User: Which surface of this DUF3006 domain-containing protein from Oscillospiraceae does the nanobody cover?

Target: MEYYAIDRIEGNYAVCEKDGETMVNISRALLPEGAGEGGVLRRLADGSFALDREEEERRRKEALELTDGLFDE

Starting nanobody, numbered sequentially: QVQLQESGGGLEQAGDSLRLSCAASGLTFSFYPVGWFRQAPGKEREFVAYIFWVGDRTYYTNSVKGRFTISRDNAKNTVYLQMNSLKPEDTAVYYCARGGVYSTSIEEEAFAYWGQGTQVTVSS

Computed backbone of the complex, before any changes:
Amino acid sequence: MEYYAIDRIEGNYAVCEKDGETMVNISRALLPEGAGEGGVLRRLADGSFALDREEEERRRKEALELTDGLFDE
Amino acid sequence: QVQLQESGGGLEQAGDSLRLSCAASGLTFSFYPVGWFRQAPGKEREFVAYIFWVGDRTYYTNSVKGRFTISRDNAKNTVYLQMNSLKPEDTAVYYCARGGVYSTSIEEEAFAYWGQGTQVTVSS
Repeated sequence: MEYYAIDRIEGNYAVCEKDGETMVNISRALLPEGAGEGGVLRRLADGSFALDREEEERRRKEALELTDGLFDE
Repeated sequence: QVQLQESGGGLEQAGDSLRLSCAASGLTFSFYPVGWFRQAPGKEREFVAYIFWVGDRTYYTNSVKGRFTISRDNAKNTVYLQMNSLKPEDTAVYYCARGGVYSTSIEEEAFAYWGQGTQVTVSS
């Protein structure tokens, strides 16, 4: 599954991190309503993108688990 | 365009306190780790403190633990570094940096956006 996390919006493009590896630009015309910074997209068959709120939640949970006990309190 | 601006640097005496601010324009800090780094003359830039984008989790290099506190005010789009019990070895240019979306790395290479730096000088 290919995921694109929106790092920032610059003019007519969302600058996204693809699969945690590369930065790519996605035209704002291809973005779903409500897409903005922190949004996680998956690609649809017609070439447009949908927000995947379950993947956003999964990433938040994973980050908490990976960093549990590593930070100073 | 994302830009980071540090402020609050200055000349202090050993034992004094100083608070640095890092303000962002263009984007928020809400989904991004933020770190403070410092570079003393003739030395490599080093990690100082890190604040995580989920929860109030922070991480510090050993030489500043218990003396420095990083905090975040998302409503003001600003991150702070409170520096207490300053020592002459804290003298450096302090840089604020923002990492990538959802990043959990504290490595310098994982931080894409950097401020211009603010000078902190501590005399004995």

Advisor: It covers the target's strand residues Ala5 to Arg8, the patch around Glu37 and Gly38, a helical face from Arg59 to Thr67, and the tail around Phe71. Structures and outcomes alike are computed, not measured, with each effect judged by comparing how predicted interfaces score.

User: The first round changes the binder's phenylalanine 31 to aspartate and tyrosine 50 to isoleucine. Phe31 rests on target Glu37 and Gly38, and Tyr50 on target Phe71. What happens?

Advisor: The score is essentially unchanged, so the starting design remains the incumbent. Neither replacement keeps a steady contact, suggesting that both aromatic rings are dispensable.

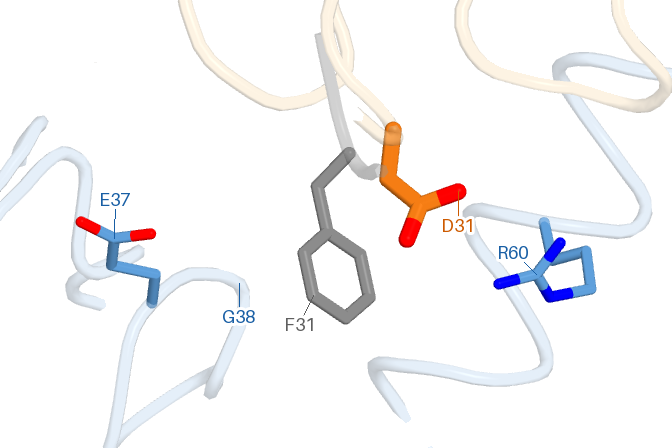
Phenylalanine 31 to aspartate near target Glu37, Gly38 and Arg60, with the old side chain gray, the new one orange and target residues blue. Here and below, any dashes link polar atoms that lie close in one sampled model; the text goes by what most predictions agree on, which may be fewer bonds.

User: What about tyrosine 32 to lysine with valine 101 to histidine? Tyr32 hydrogen-bonds to the backbone of target Asp7. Val101, in CDR3, lies against target Ala5, Ile6 and Asp7, bonding to Asp7 through its own backbone.

Advisor: This pair is expected to hurt. The prediction cannot place the binder reliably, and either edit could be responsible.

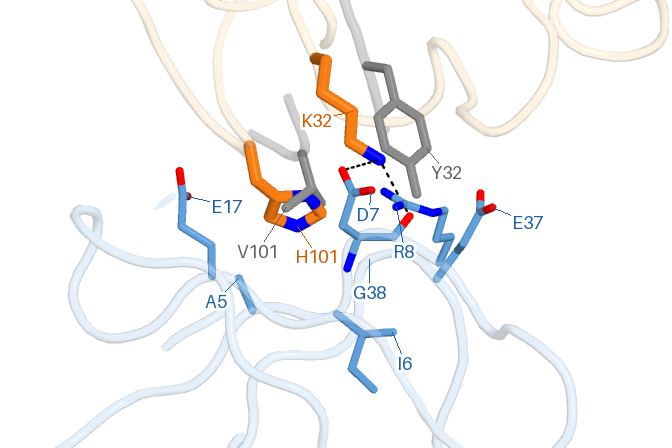
Tyrosine 32 to lysine and valine 101 to histidine, with target Ala5, Ile6, Asp7 and Arg8.

User: And valine 101 to proline alone, at that same strand contact?

Advisor: It is inferior by the score, with no dependable binding position. Proline lacks an amide hydrogen and constrains the loop, which may disrupt the fit against target Asp7.

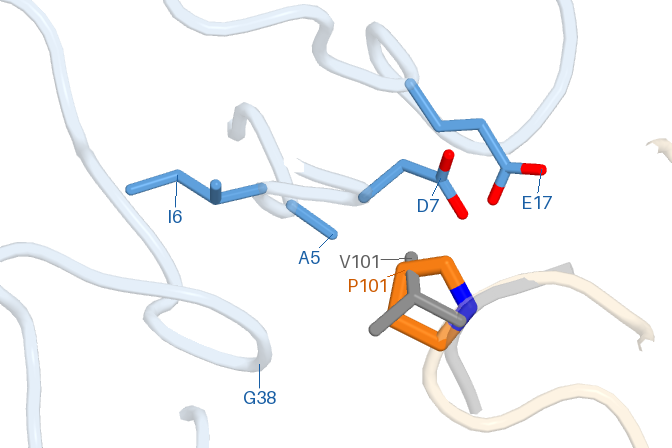
Valine 101 to proline, with target Ala5, Ile6 and Asp7.

User: Next come valine 101 to alanine and tyrosine 113 to serine. Val101 covers the strand, while Tyr113 hydrogen-bonds to target Asp7 and Arg8.

Advisor: A weaker binder is expected, and the complex is uncertain. Shortening both side chains may leave too little against the strand, though their effects cannot be separated.

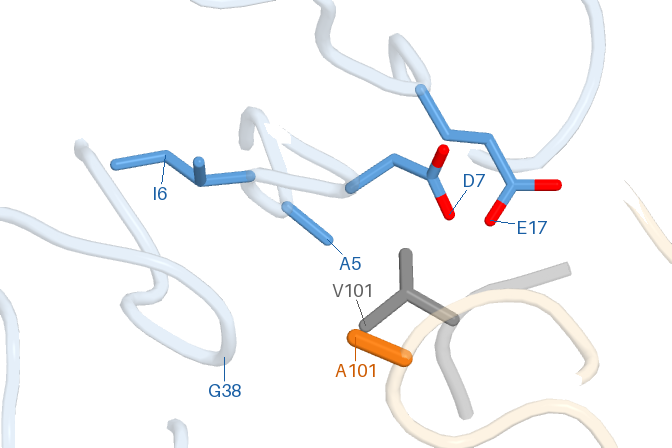
Valine 101 to alanine, with target Ala5, Ile6 and Asp7.

User: How about threonine 58 to isoleucine and threonine 104 to leucine? Thr58 hydrogen-bonds to the backbone of target Asp72, and Thr104 meets target Ala63 and Thr67.

Advisor: They score level with the incumbent, which stays. Ile58 only grazes the target's tail, while Leu104 reaches target Leu66. The bonds to Asp72 may matter little, or the new hydrophobic contact may compensate.

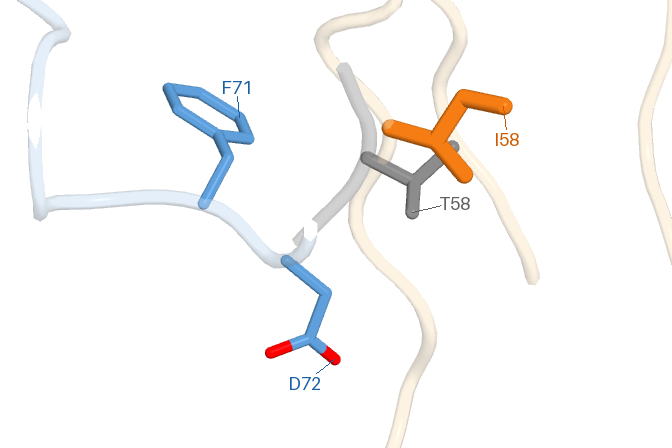
Threonine 58 to isoleucine, with target Phe71 and Asp72.

User: What does tyrosine 32 to tryptophan do, given the tyrosine's bond to target Asp7?

Advisor: It makes no clear difference and is not kept. Trp32 leans on target Glu37 instead, so new packing may offset the lost bond.

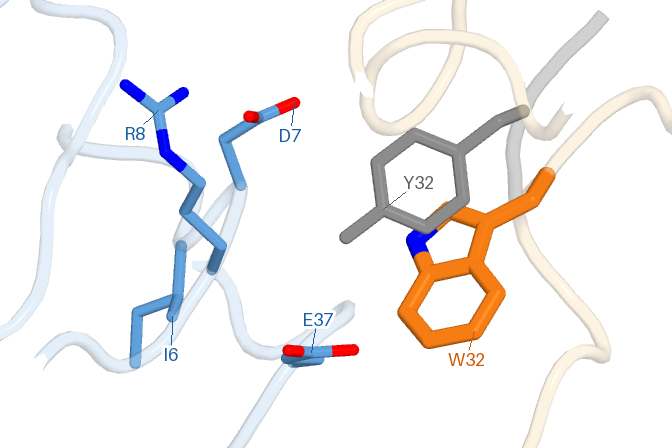
Tyrosine 32 to tryptophan, with target Asp7, Arg8 and Glu37.

User: And threonine 28 to serine? Thr28's backbone hydrogen-bonds to target Glu37.

Advisor: The result is a tie, leaving the incumbent in place. Ser28 retains that bond and adds one from its hydroxyl, with no evident benefit.

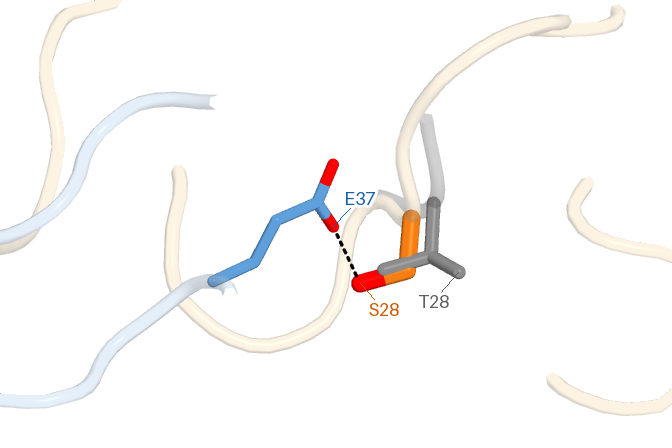
Threonine 28 to serine, with target Glu37.

User: In CDR2, take phenylalanine 52 to histidine and arginine 57 to methionine. Phe52 touches target Ala63, Thr67 and Phe71. Arg57 hydrogen-bonds to target Thr67 and the Leu64 backbone, lies against Phe71 and forms a salt bridge with Asp68.

Advisor: Together they are expected to hurt, and no trustworthy arrangement emerges. Methionine cannot reproduce arginine's polar network, and histidine is less hydrophobic than phenylalanine. Either could explain it.

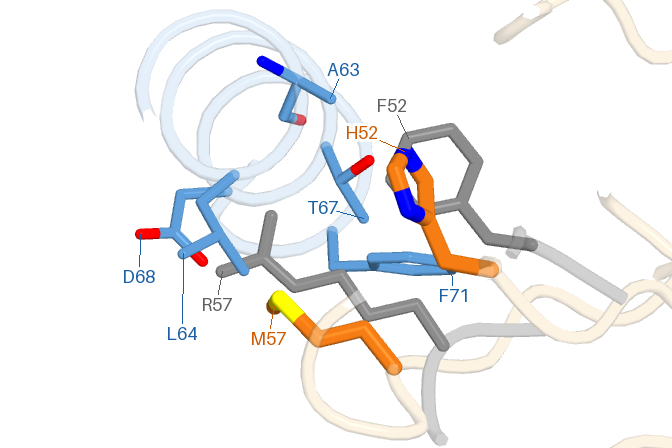
Phenylalanine 52 to histidine and arginine 57 to methionine, with target Ala63, Leu64, Thr67, Asp68 and Phe71.

User: What of phenylalanine 31 to valine and tyrosine 50 to tryptophan, where the old rings meet target Glu37 and Gly38, and Phe71, respectively?

Advisor: The score hardly moves, and neither is kept. Val31 still touches Gly38 and Trp50 touches Phe71. Both positions appear tolerant.

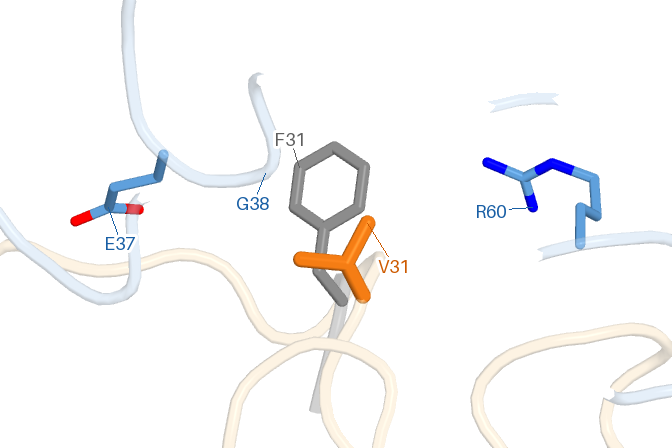
Phenylalanine 31 to valine, with target Glu37, Gly38 and Arg60.

User: Suppose threonine 28 to serine accompanies valine 101 to proline, altering the contacts with target Glu37 and the strand?

Advisor: That design is expected to be a weaker binder, and its placement is unresolved. Proline is the likely cause, since it hurts alone whereas the serine is neutral.

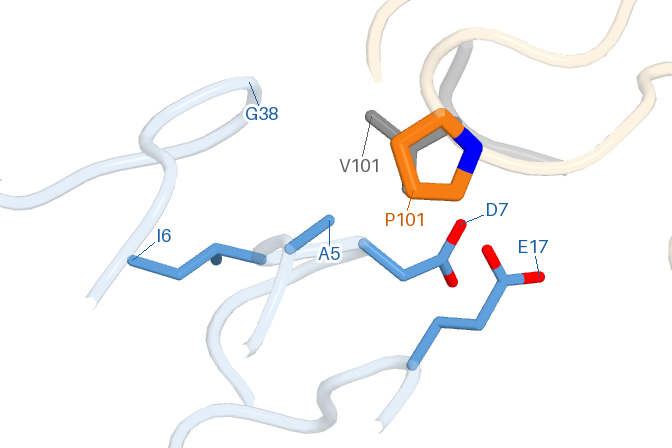
Valine 101 to proline, with target Ala5, Ile6 and Asp7.

User: What about tyrosine 32 to histidine, replacing the ring that rests on target Asp7 and bonds to its backbone?

Advisor: It is superior by the score and becomes the incumbent. His32 keeps the backbone bond and also bonds to Asp7's side chain, so a compact polar ring seems to suit this acidic spot. Elsewhere, binder Ile106 gains contact with target Phe71, while some bonds to target Asp72 disappear.

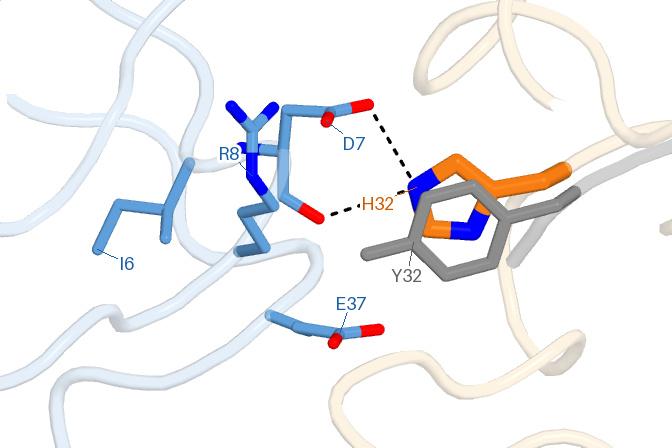
Tyrosine 32 to histidine, with target Ile6, Asp7, Arg8 and Glu37.

User: Now threonine 28 to serine comes with phenylalanine 52 to isoleucine. In this incumbent, Thr28 touches target Glu37 and bonds to it through backbone and side chain, while Phe52 meets target Ala63 and Thr67.

Advisor: The combination is expected to help, and both edits carry forward. Ser28 keeps the side-chain bond, and Ile52 sits against Thr67. Serine's earlier neutrality hints that isoleucine matters, but the background has changed, and the contacts do not explain the gain.

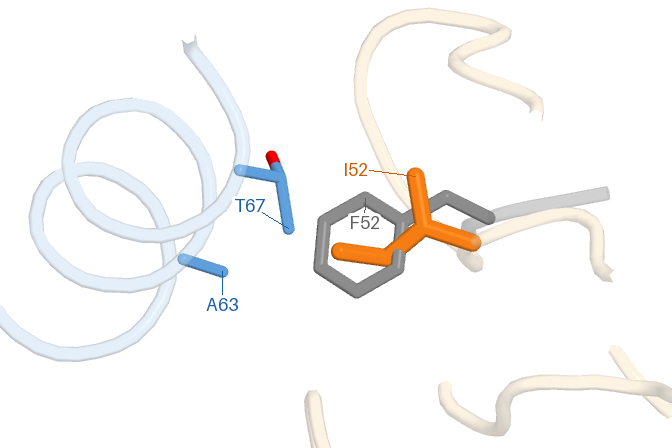
Phenylalanine 52 to isoleucine, with target Ala63 and Thr67.

User: And serine 28 to tryptophan, where the hydroxyl bonds to target Glu37?

Advisor: By the score it is far inferior. Trp28 touches Glu37 without hydrogen-bonding to it. This carboxylate probably prefers a small polar neighbor, such as serine or threonine, to a bulky ring.

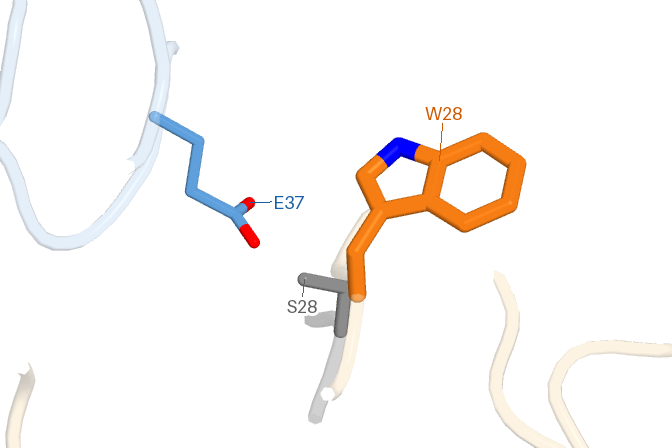
Serine 28 to tryptophan, with target Glu37.

User: How do leucine 27 to asparagine and tyrosine 50 to serine fare? Leu27 now lies against target Arg8, and Tyr50 has no steady partner.

Advisor: A stronger binder is expected, making this the incumbent. Asn27 only brushes target Arg8 and Glu37, and Ser50 has no stable contact. However, binder Gln1 gains a backbone bond to target Glu10, Ser28 gains one to Glu37, and His32 settles against Asp7. The benefit may be indirect, and neither edit can be credited alone.

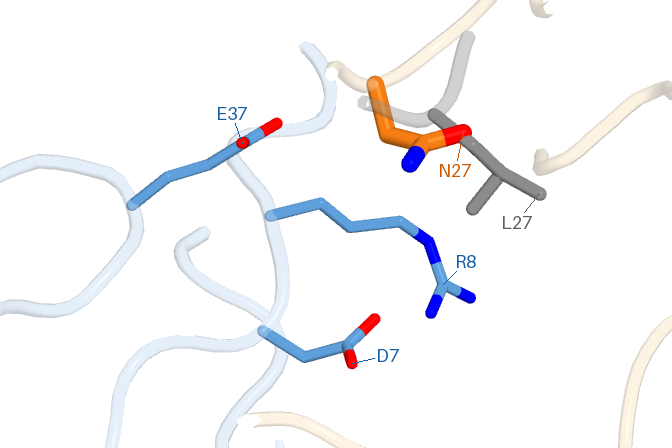
Leucine 27 to asparagine, with target Asp7, Arg8 and Glu37.

User: What about threonine 104 to serine, where the threonine meets target Ala63 and Thr67?

Advisor: It is expected to hurt, so Thr104 stays. Serine scarcely reaches either residue. Threonine's methyl group probably supplies useful packing, consistent with the larger leucine being tolerated in an earlier pair.

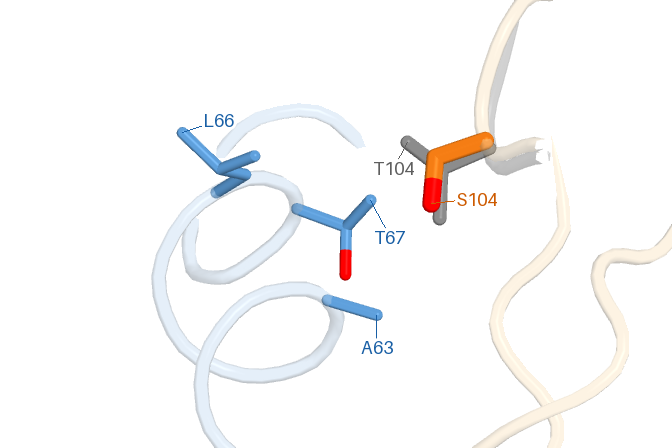
Threonine 104 to serine, with target Ala63, Leu66 and Thr67.

User: And arginine 57 to glutamate with arginine 98 to leucine? Arg57 bonds to target Leu64 and Thr67 and touches Phe71. Arg98 forms a salt bridge with target Asp7, though it sits near the like-charged Arg8.

Advisor: This is expected to be a much weaker binder. Glu57 merely touches Thr67, Leu98 has no steady contact, and binder Tyr59 loses target Phe71. Removing two positive charges and adding a negative one probably suits this acidic target poorly, though each edit's share is unknown.

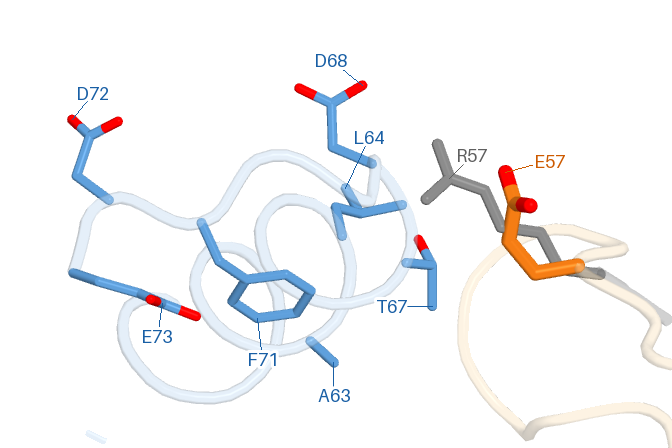
Arginine 57 to glutamate, with target Leu64, Thr67, Asp68, Phe71 and Asp72.

User: Which design is best overall?

Advisor: The one carrying leucine 27 to asparagine, threonine 28 to serine, tyrosine 32 to histidine, tyrosine 50 to serine and phenylalanine 52 to isoleucine. It is far superior to the start by the score, with a confidently predicted interface.

Final sequence: QVQLQESGGGLEQAGDSLRLSCAASGNSFSFHPVGWFRQAPGKEREFVASIIWVGDRTYYTNSVKGRFTISRDNAKNTVYLQMNSLKPEDTAVYYCARGGVYSTSIEEEAFAYWGQGTQVTVSS

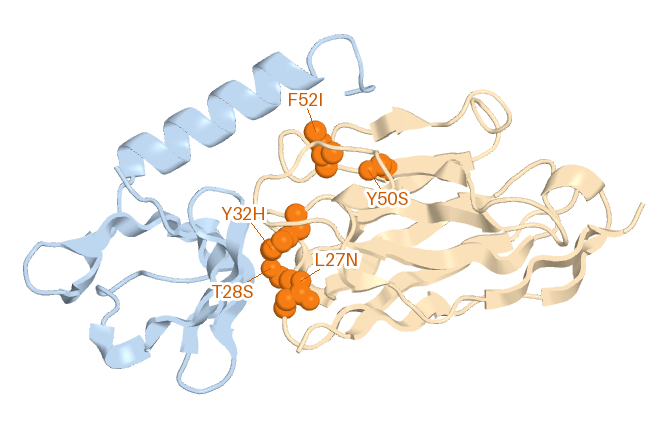
The final complex, with the target pale blue, the binder pale orange and side chains that differ from the start as orange spheres.

User: So what does this target want from a binder?

Advisor: Around target Asp7 and Glu37, the predictions favor compact hydrogen-bonding side chains: histidine at binder position 32, and serine or threonine at 28. They favor valine at 101 against the strand, although only proline is tested there alone.

Along the target's helix and Phe71, they favor nonpolar contact from the binder's Ile52 and Thr104. Binder Trp53, Val54 and Tyr102 also line the interface but are untested. Arg57 and Arg98 appear worth keeping for their hydrogen bonds and salt bridge, respectively, on evidence from paired edits.

Binder positions 31 and 50 look permissive, and bonds to target Asp72 seem optional. The predictions argue against tryptophan at 28, proline at 101, shrinking 104 to serine, and stripping away the arginines that face this acidic surface.